# Editing a minibinder against a bacterial YjcQ family protein

Target, a bacterial YjcQ family protein: MSYSNTIYRILKIIDLAFDQEGPFETNKLFPLEKLKISEKRLEVILKDLIDSNYILGIHFTEFDNGKCIIHCYDPCLTIKGMLFIEENSIMKRAYDTLVEARSWIPGY

Starting binder: NSEEAVKELLKSLARKLARYARRLKSPVSKNQLFEEAYDIVKGNPEYRELLIENIGDPKIAAEFREFIERKEAQ

A model of the two together, with the target as the first chain:
């Protein structure tokens, strides 16, 4: 399974989870066996998605021994995340048009 | 028609913004979504107004207007 396919599946899981009532257990929300990734890989991917502004509502508790606990309190997609999984090319082009117009504003 | 597509995107974003803001418990997450929506429309007053008009939920619309006022006062 490619990295980008794994990312797409994780974003789809988060999008579907938004319609469910939390809080979520991380191991039930993200089935590592089906995703074919380790727990550590999931941590890295989720951190990357947060840092890149694709997702919200997932937090981490880091311990001195390198252990990390993932908390899925309010998992949701950002608008960027929603558009990444959007398959409607017309909607994607509309978003690109808005972003392009925004880039002409002084200071951005 | 690209203008019609932009209007449909803004209506879709308004519905998602209202749905998410109604459910999200974290003020940090809600403000991040508001900031993202604001960044998309801040350069076009007509698009900003279209977004706000289509939120539909008066509580969420008022919260978004209050967010905009705080952003622009900085």
């Amino acid at each position: 399974m490619s990295y980008s396919n794994t990312i797409y599946r994780i974003l789809k899981i988060i999008d579907l989870a938004f319609d469910q009532e939390g809080p979520f257990e991380t191991n039930k929300l993200f089935p590592l066996e089906k995703l074919k990734i380790s727990e550590k890989r999931l941590e890295v991917i989720l951190k990357d998605l947060i840092d890149s502004n694709y997702i919200l509502g997932i937090h981490f508790t880091e311990f001195d021994n390198g252990k990390c606990i993932i908390h899925c309190y309010d998992p949701c997609l950002t608008i960027k995340g929603m558009l990444f999984i959007e398959e409607n090319s017309i909607m994607k082009r509309a978003y690109d048009t808005l972003v392009e117009a925004r880039s002409w504003i002084p200071g951005y | 028609n690209s203008e019609e597509a932009v209007k449909e995107l803004l209506k879709s974003l308004a519905r998602k913004l209202a749905r998410y803001a109604r459910r999200l418990k974290s003020p940090v997450s809600k403000n991040q979504l508001f900031e993202e929506a604001y960044d998309i429309v801040k350069g076009n007053p007509e698009y900003r107004e279209l977004l706000i008009e289509n939120i539909g939920d008066p509580k969420i619309a008022a919260e978004f207007r209050e967010f905009i006022e705080r952003k622009e006062a900085q």

All structures and outcomes here are computed predictions, untested by experiment.

## Round 1: Glu8 to Arg, Ser26 to Asn, Glu36 to Lys

Binder Glu8 grazes target Met91, and binder Ser26 hydrogen-bonds through its backbone to target Asp74. Binder Glu36 bonds to the backbone of target Ile79 and Lys80. What follows from replacing all three?

Result: Predicted binding is reduced, with no reliable pose, so the starting design remains the incumbent, the best so far. Lysine probably cannot replace glutamate as a hydrogen-bond acceptor, though the other edits may contribute.

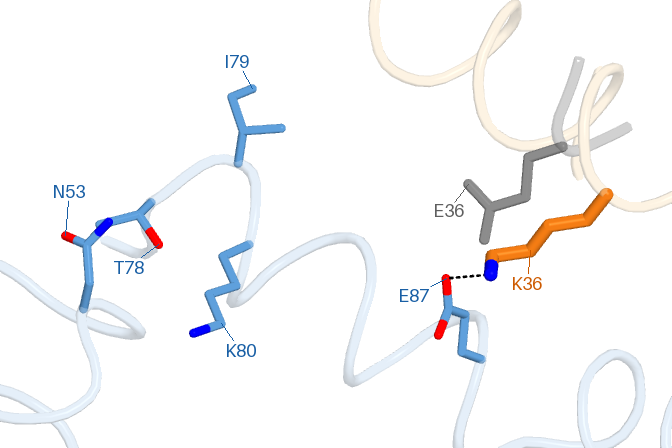
Binder Glu36 (old side chain, gray) to Lys (new, orange), beside target Thr78, Ile79 and Lys80 (blue). The close-ups each come from a single predicted structure, whose polar contacts are dashed; the text counts only contacts that most of the models share.

## Round 2: Ser12 to Arg

Binder Ser12 only just reaches target Met91. What does a long, positive side chain do here?

Result: Predicted binding is essentially unchanged, and the edit is dropped. Arg12 lies against target Met91 and forms a salt bridge with target Glu86, but the cost of immobilizing arginine may offset these gains.

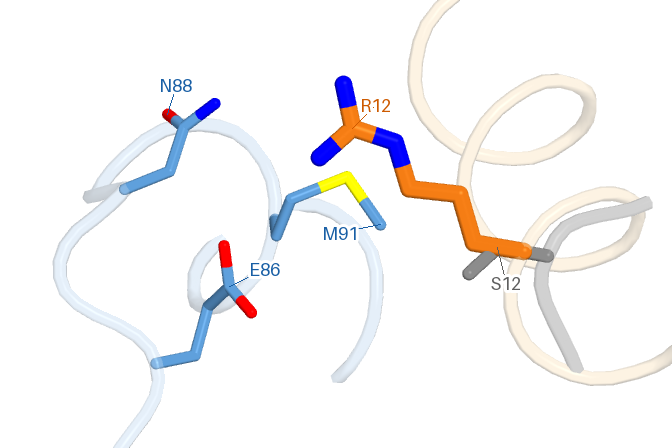
Binder Ser12 to Arg, near target Glu86 and Met91.

## Round 3: Leu13 to Arg, Tyr20 to Lys

Binder Leu13 rests on target Ile79. Binder Tyr20 contacts target Phe18, Leu77 and Met82 and hydrogen-bonds to Asp15. How do positive charges fare in their place?

Result: The pair reduces predicted binding and leaves the pose uncertain. Either charge may suit these largely nonpolar neighbors poorly.

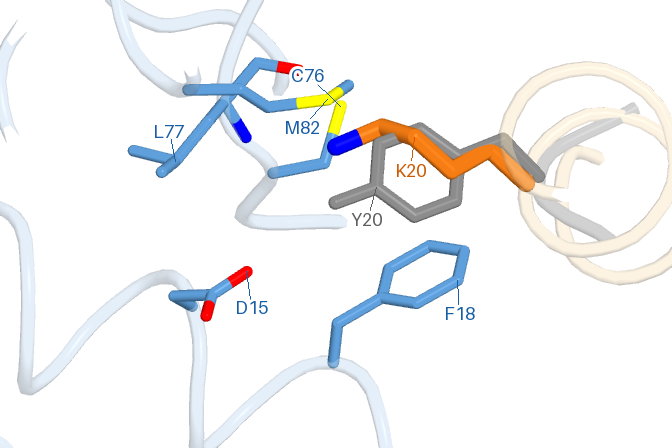
Binder Tyr20 to Lys, overlaid on the earlier pose, with target Asp15, Phe18 and Met82.

## Round 4: Tyr20 to Glu, Arg23 to Ile, Lys25 to Tyr

Binder Tyr20 and Arg23 both lean on target Phe18, with Arg23 also bonding to its backbone. The backbone of binder Lys25 bonds to target Asp74. How does this patch respond?

Result: Predicted binding is greatly reduced, and no dependable pose emerges. Trading an aromatic ring for a negative charge near target Phe18 and Asp15 is one plausible cause.

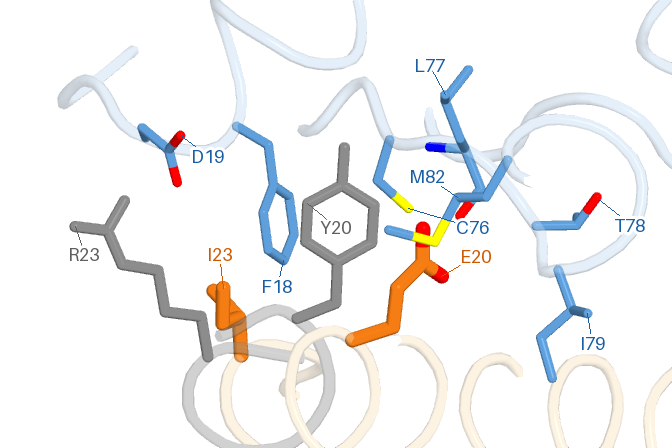
Binder Tyr20 to Glu and Arg23 to Ile, near target Phe18 and Asp19.

## Round 5: Lys16 to Thr, Arg19 to Tyr, Gly43 to Met

Binder Lys16 touches target Met82, binder Arg19 contacts target Phe18 and pairs with Asp19, and binder Gly43 skims target Ile105. What is the combined effect?

Result: The edits sharply reduce predicted binding, leaving the binder's placement unclear. Losing the Arg19 salt bridge may matter, but that edit is not tested alone.

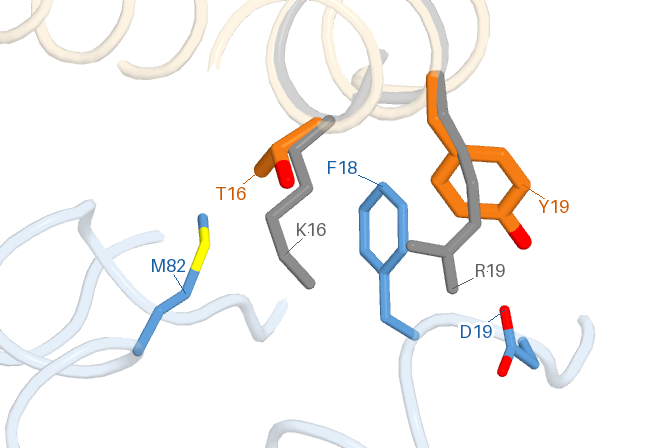
Binder Arg19 to Tyr and Lys16 to Thr, overlaid on the earlier pose, with target Phe18, Asp19 and Met82.

## Round 6: Arg22 to Asn, Ile60 to Val

Neither binder Arg22, in a loop, nor Ile60, in helix 4, keeps a consistent target contact. Does changing them matter?

Result: Predicted binding is improved, and this design becomes the incumbent. Neither new residue steadily touches the target. Binder Ser12 now settles against target Met91, and binder Lys16 against target Ile79, but the contacts do not explain how the edits help.

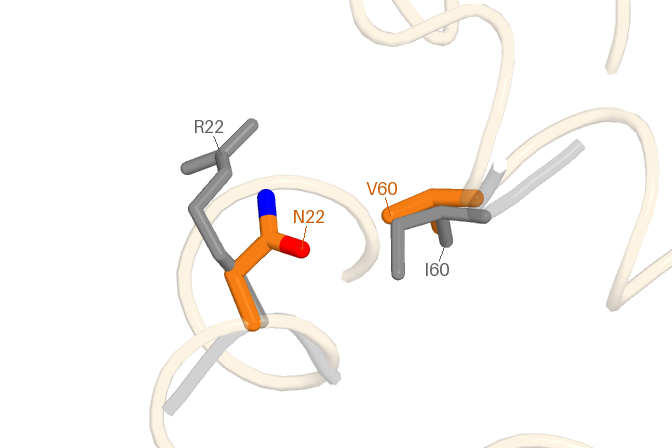
Binder Arg22 to Asn and Ile60 to Val, with no target residue near enough to draw.

## Round 7: Lys16 to Leu, Arg23 to Phe

Binder Lys16 bonds to the backbone of target Leu77 and touches Ile79 and Met82, while binder Arg23 meets target Phe18. How do nonpolar replacements compare?

Result: There is a large reduction in predicted binding, without a trustworthy pose. Leucine's side chain cannot hydrogen-bond to target Leu77, which may be part of the reason.

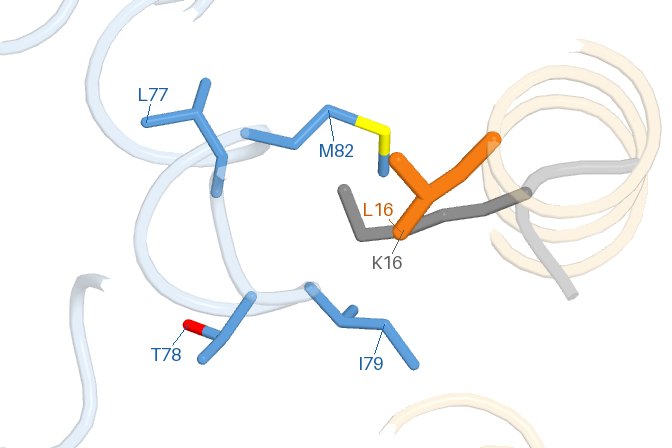
Binder Lys16 to Leu, near target Leu77, Ile79 and Met82.

## Round 8: Lys16 to Tyr, Arg23 to Pro, Ser29 to Ile

Binder Lys16 and Arg23 hold those same contacts, and Ser29, in helix 2, brushes target Leu56 and Gly57. What does this combination do?

Result: Predicted binding is improved, and all three edits are kept. Tyr16 preserves the bond to the target Leu77 backbone and lies against Leu77 and Met82. Ile29 covers target Leu56 and Cys76, while Pro23 has no lasting contact. Binder Arg19 gains bonds to target Asp15 as binder Tyr20 loses its own. Added nonpolar packing with the backbone bond intact probably helps.

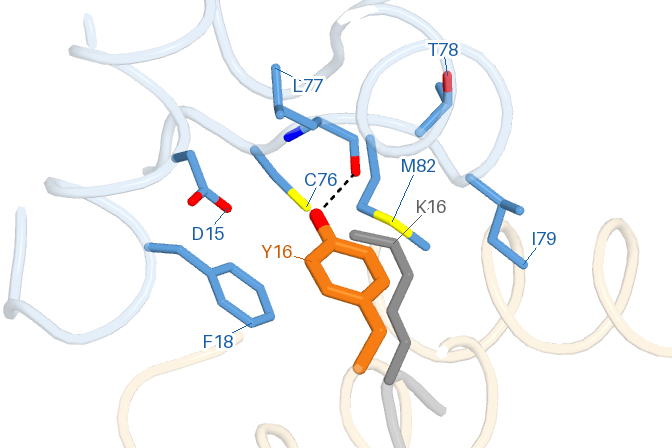
Binder Lys16 to Tyr, near target Phe18, Leu77 and Met82.

## Round 9: Ala5 to Glu, Ser12 to Leu, Glu36 to Gln

Binder Ala5 grazes target Ile90 and Ala94, binder Ser12 touches target Met91, and binder Glu36 bonds to the target backbone at Ile79 and Lys80. Which way does the prediction move?

Result: Predicted binding is reduced, although Glu5 pairs with target Arg93 and Leu12 contacts target Glu86 and Met91. Gln36 keeps the bond to target Ile79 but loses that to Lys80, suggesting that this site prefers a carboxylate.

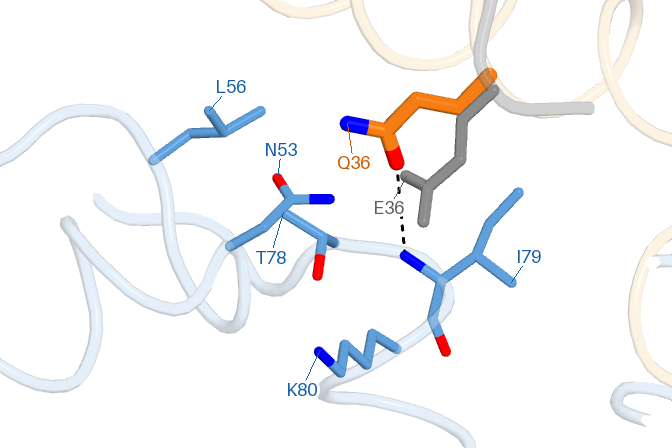
Binder Glu36 to Gln, near target Thr78, Ile79 and Lys80.

## Round 10: Ser12 to Ile, Tyr16 to Leu, Ala37 to Glu

Binder Ser12 meets target Met91, binder Tyr16 bonds to target Leu77, and binder Ala37 lightly touches target Ile79. How do the replacements fare?

Result: They greatly reduce predicted binding, and the pose is unresolved. As in round 7, Leu16 cannot supply the hydrogen bond, though a charge near target Ile79 could also hurt.

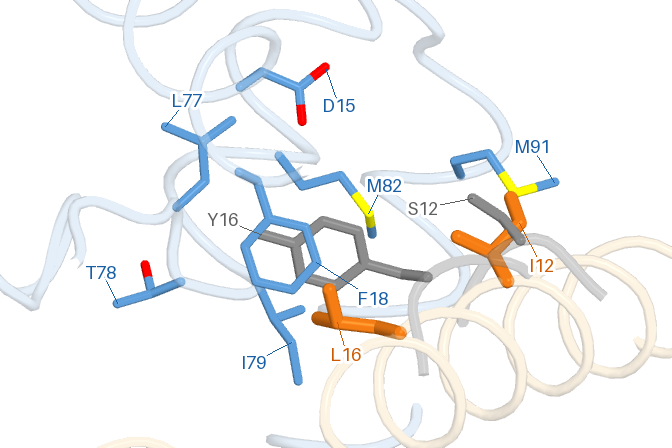
Binder Tyr16 to Leu and Ser12 to Ile, near target Leu77, Met82 and Met91.

## Round 11: Asn22 to Arg, Ile29 to Tyr, Gln32 to Val

Binder Asn22 skims target Phe18 and Asp19. Binder Ile29 and Gln32 share target Leu56, with Ile29 also reaching Cys76. What happens when they change?

Result: Predicted binding is reduced. Tyr29 contacts target Leu56 and Asp74 and bonds to the Gly57 backbone, but leaves Cys76. Val32 stays on target Leu56, and Arg22 finds no steady partner. Packing lost elsewhere, including binder Ile40 on target Ile79, may outweigh the new bond.

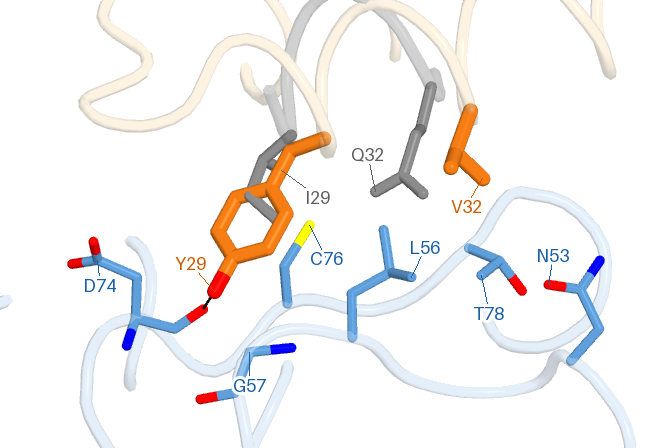
Binder Ile29 to Tyr and Gln32 to Val, near target Leu56, Gly57 and Asp74.

## Round 12: Leu9 to Ile

Binder Leu9, in helix 1, sits among target Leu83, Ala94 and Tyr95. How does its isomer compare?

Result: This edit alone greatly reduces predicted binding and leaves no reliable pose. Both residues are nonpolar, so shape is the likely issue: isoleucine branches closer to the backbone.

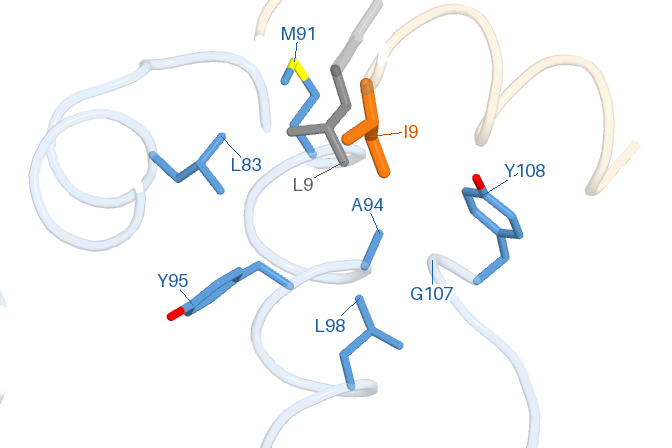
Binder Leu9 to Ile, near target Leu83, Ala94 and Tyr95.

## Round 13: Leu9 to Asp, Ile29 to Leu, Gln32 to Ile

Binder Leu9 occupies that same site, while Ile29 and Gln32 rest on target Leu56. What do these edits bring?

Result: Predicted binding is strongly reduced, and the binder cannot be placed with confidence. Burying aspartate among nonpolar residues is probably costly, though the helix 2 edits may contribute.

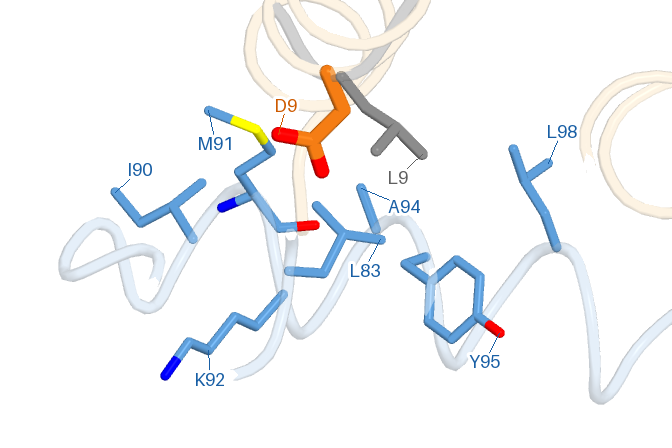
Binder Leu9 to Asp, overlaid on the earlier pose, with target Leu83, Ala94 and Tyr95.

## Round 14: Leu24 to Pro

Binder Leu24, in the loop after helix 1, lies against target Gln20 and Glu21. What does proline do here?

Result: Predicted binding is greatly improved, giving a new incumbent. Pro24 has no steady target contact, but neighboring Pro23 now meets target Asp19, Gln20 and Glu21. Consecutive prolines may stiffen the loop in a shape that fits.

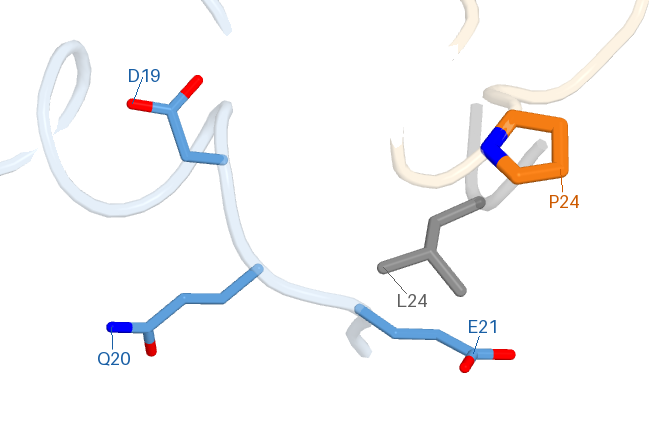
Binder Leu24 to Pro, near target Asp19, Gln20 and Glu21.

## Round 15: Glu36 to Arg

Binder Glu36 rests on target Thr78 and Ile79 and bonds to the backbone of Ile79 and Lys80. What does reversing its charge do?

Result: Predicted binding is sharply reduced, with no dependable pose. Arginine's side chain cannot accept bonds from backbone NH groups. A need for a carboxylate would also fit the lysine and glutamine rounds.

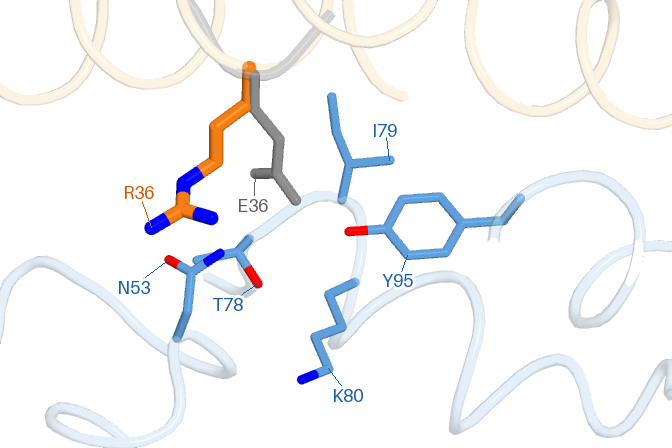
Binder Glu36 to Arg, overlaid on the earlier pose, with target Thr78, Ile79 and Lys80.

## Round 16: Ala5 to Ile, Ser12 to Arg, Leu13 to Val

Along helix 1, binder Ala5, Ser12 and Leu13 touch target Ile90, Met91 and Ile79, respectively. What comes of reshaping this face?

Result: The edits improve predicted binding and join the incumbent. Ile5 spans target Ile90 and Met91, Arg12 pairs with target Glu86, and Val13 retains target Ile79. Binder Glu36 also gains a bond to target Tyr95. Since Arg12 alone makes little difference in round 2, the benefit may depend on its companions or on the intervening edits.

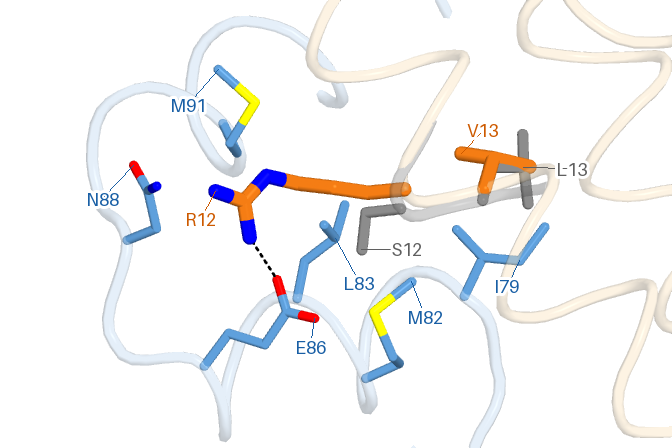
Binder Ser12 to Arg and Leu13 to Val, near target Ile79, Glu86 and Met91.

## Round 17: Arg19 to Ile, Ile29 to Leu

Binder Arg19 forms salt bridges with target Asp15 and Asp19 and leans on Phe18. Binder Ile29 covers target Leu56, Asp74 and Cys76. How does this pair of edits fare?

Result: Predicted binding is greatly reduced. Ile19 keeps no consistent contact, Leu29 retains only target Cys76, and binder Tyr16 trades its bond to target Leu77 for one to Glu86. The lost salt bridges and thinner packing probably both count.

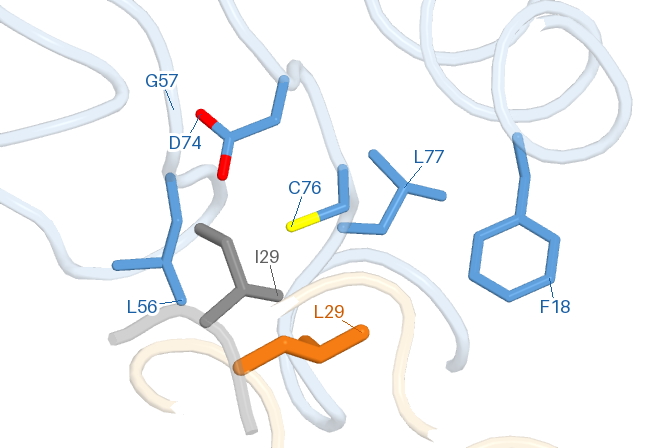
Binder Ile29 to Leu, near target Leu56, Asp74 and Cys76.

## Round 18: Val13 to Ala, Lys25 to Phe, Ala37 to Val

Binder Val13 rests on target Ile79, which binder Ala37 only grazes. Binder Lys25 bonds to the target backbone at Phe18 and Gln20. What do these swaps do?

Result: They strongly reduce predicted binding. Phe25 contacts target Phe18, Asp74 and Cys76 without those hydrogen bonds, while Ala13 and Val37 scarcely reach target Ile79. The aromatic packing apparently cannot repay the losses.

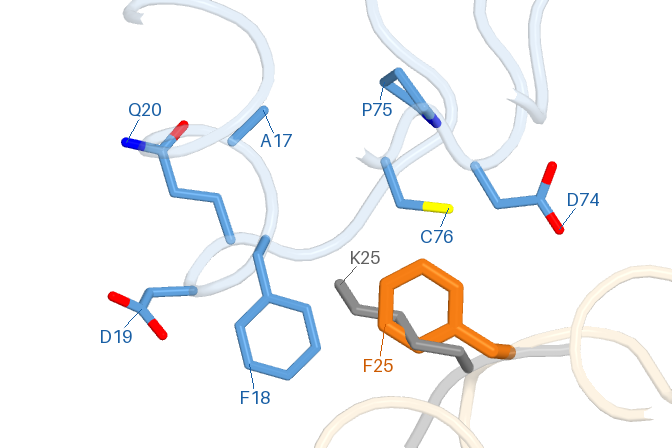
Binder Lys25 to Phe, near target Phe18, Gln20 and Asp74.

## The final design

The best design comes from round 16 and also carries the edits of rounds 6, 8 and 14. Its predicted binding is greatly improved over the start, and its interface is modelled with confidence.

Final binder: NSEEIVKELLKRVARYLARYANPPKSPVIKNQLFEEAYDIVKGNPEYRELLIENIGDPKVAAEFREFIERKEAQ

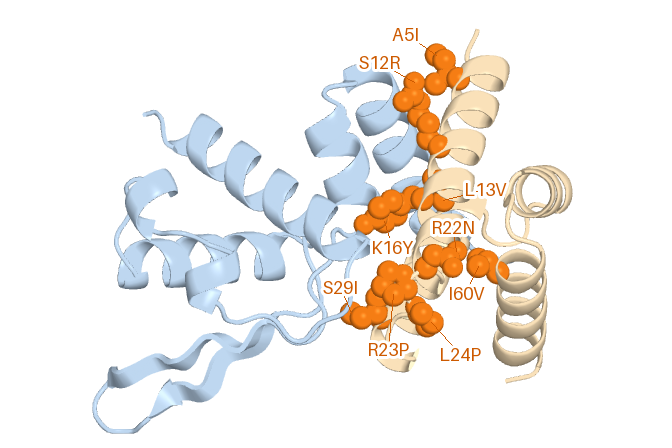
The final complex, with the target pale blue, the binder pale orange and side chains that differ from the start as orange spheres.

## What this target wants from a binder

The predictions favor nonpolar packing on target Ile79, Leu83 and the helical face from Ile90 to Leu98, supplied by binder Ile5, Val6, Leu9, Val13, Ile40 and Tyr47. Shape appears to matter, since even isoleucine is disfavored at position 9.

They also favor side chains that hydrogen-bond to the target backbone: binder Glu36 for target Ile79 and Lys80, binder Tyr16 for target Leu77, and binder Lys25 for target Phe18 and Gln20. Binder Arg19 suits the target's acidic Asp15 and Asp19, binder Tyr20 its aromatic Phe18, and binder Ile29 its Leu56 and Cys76. Binder Pro24 seems to help by shaping the loop.

Single edits support Leu9, Pro24 and Glu36 most directly, while the rest is inferred from contacts and combined edits. The predictions argue against charges at binder positions 9, 13 and 20, leucine at 16 or 29, and giving up Arg19 or Glu36.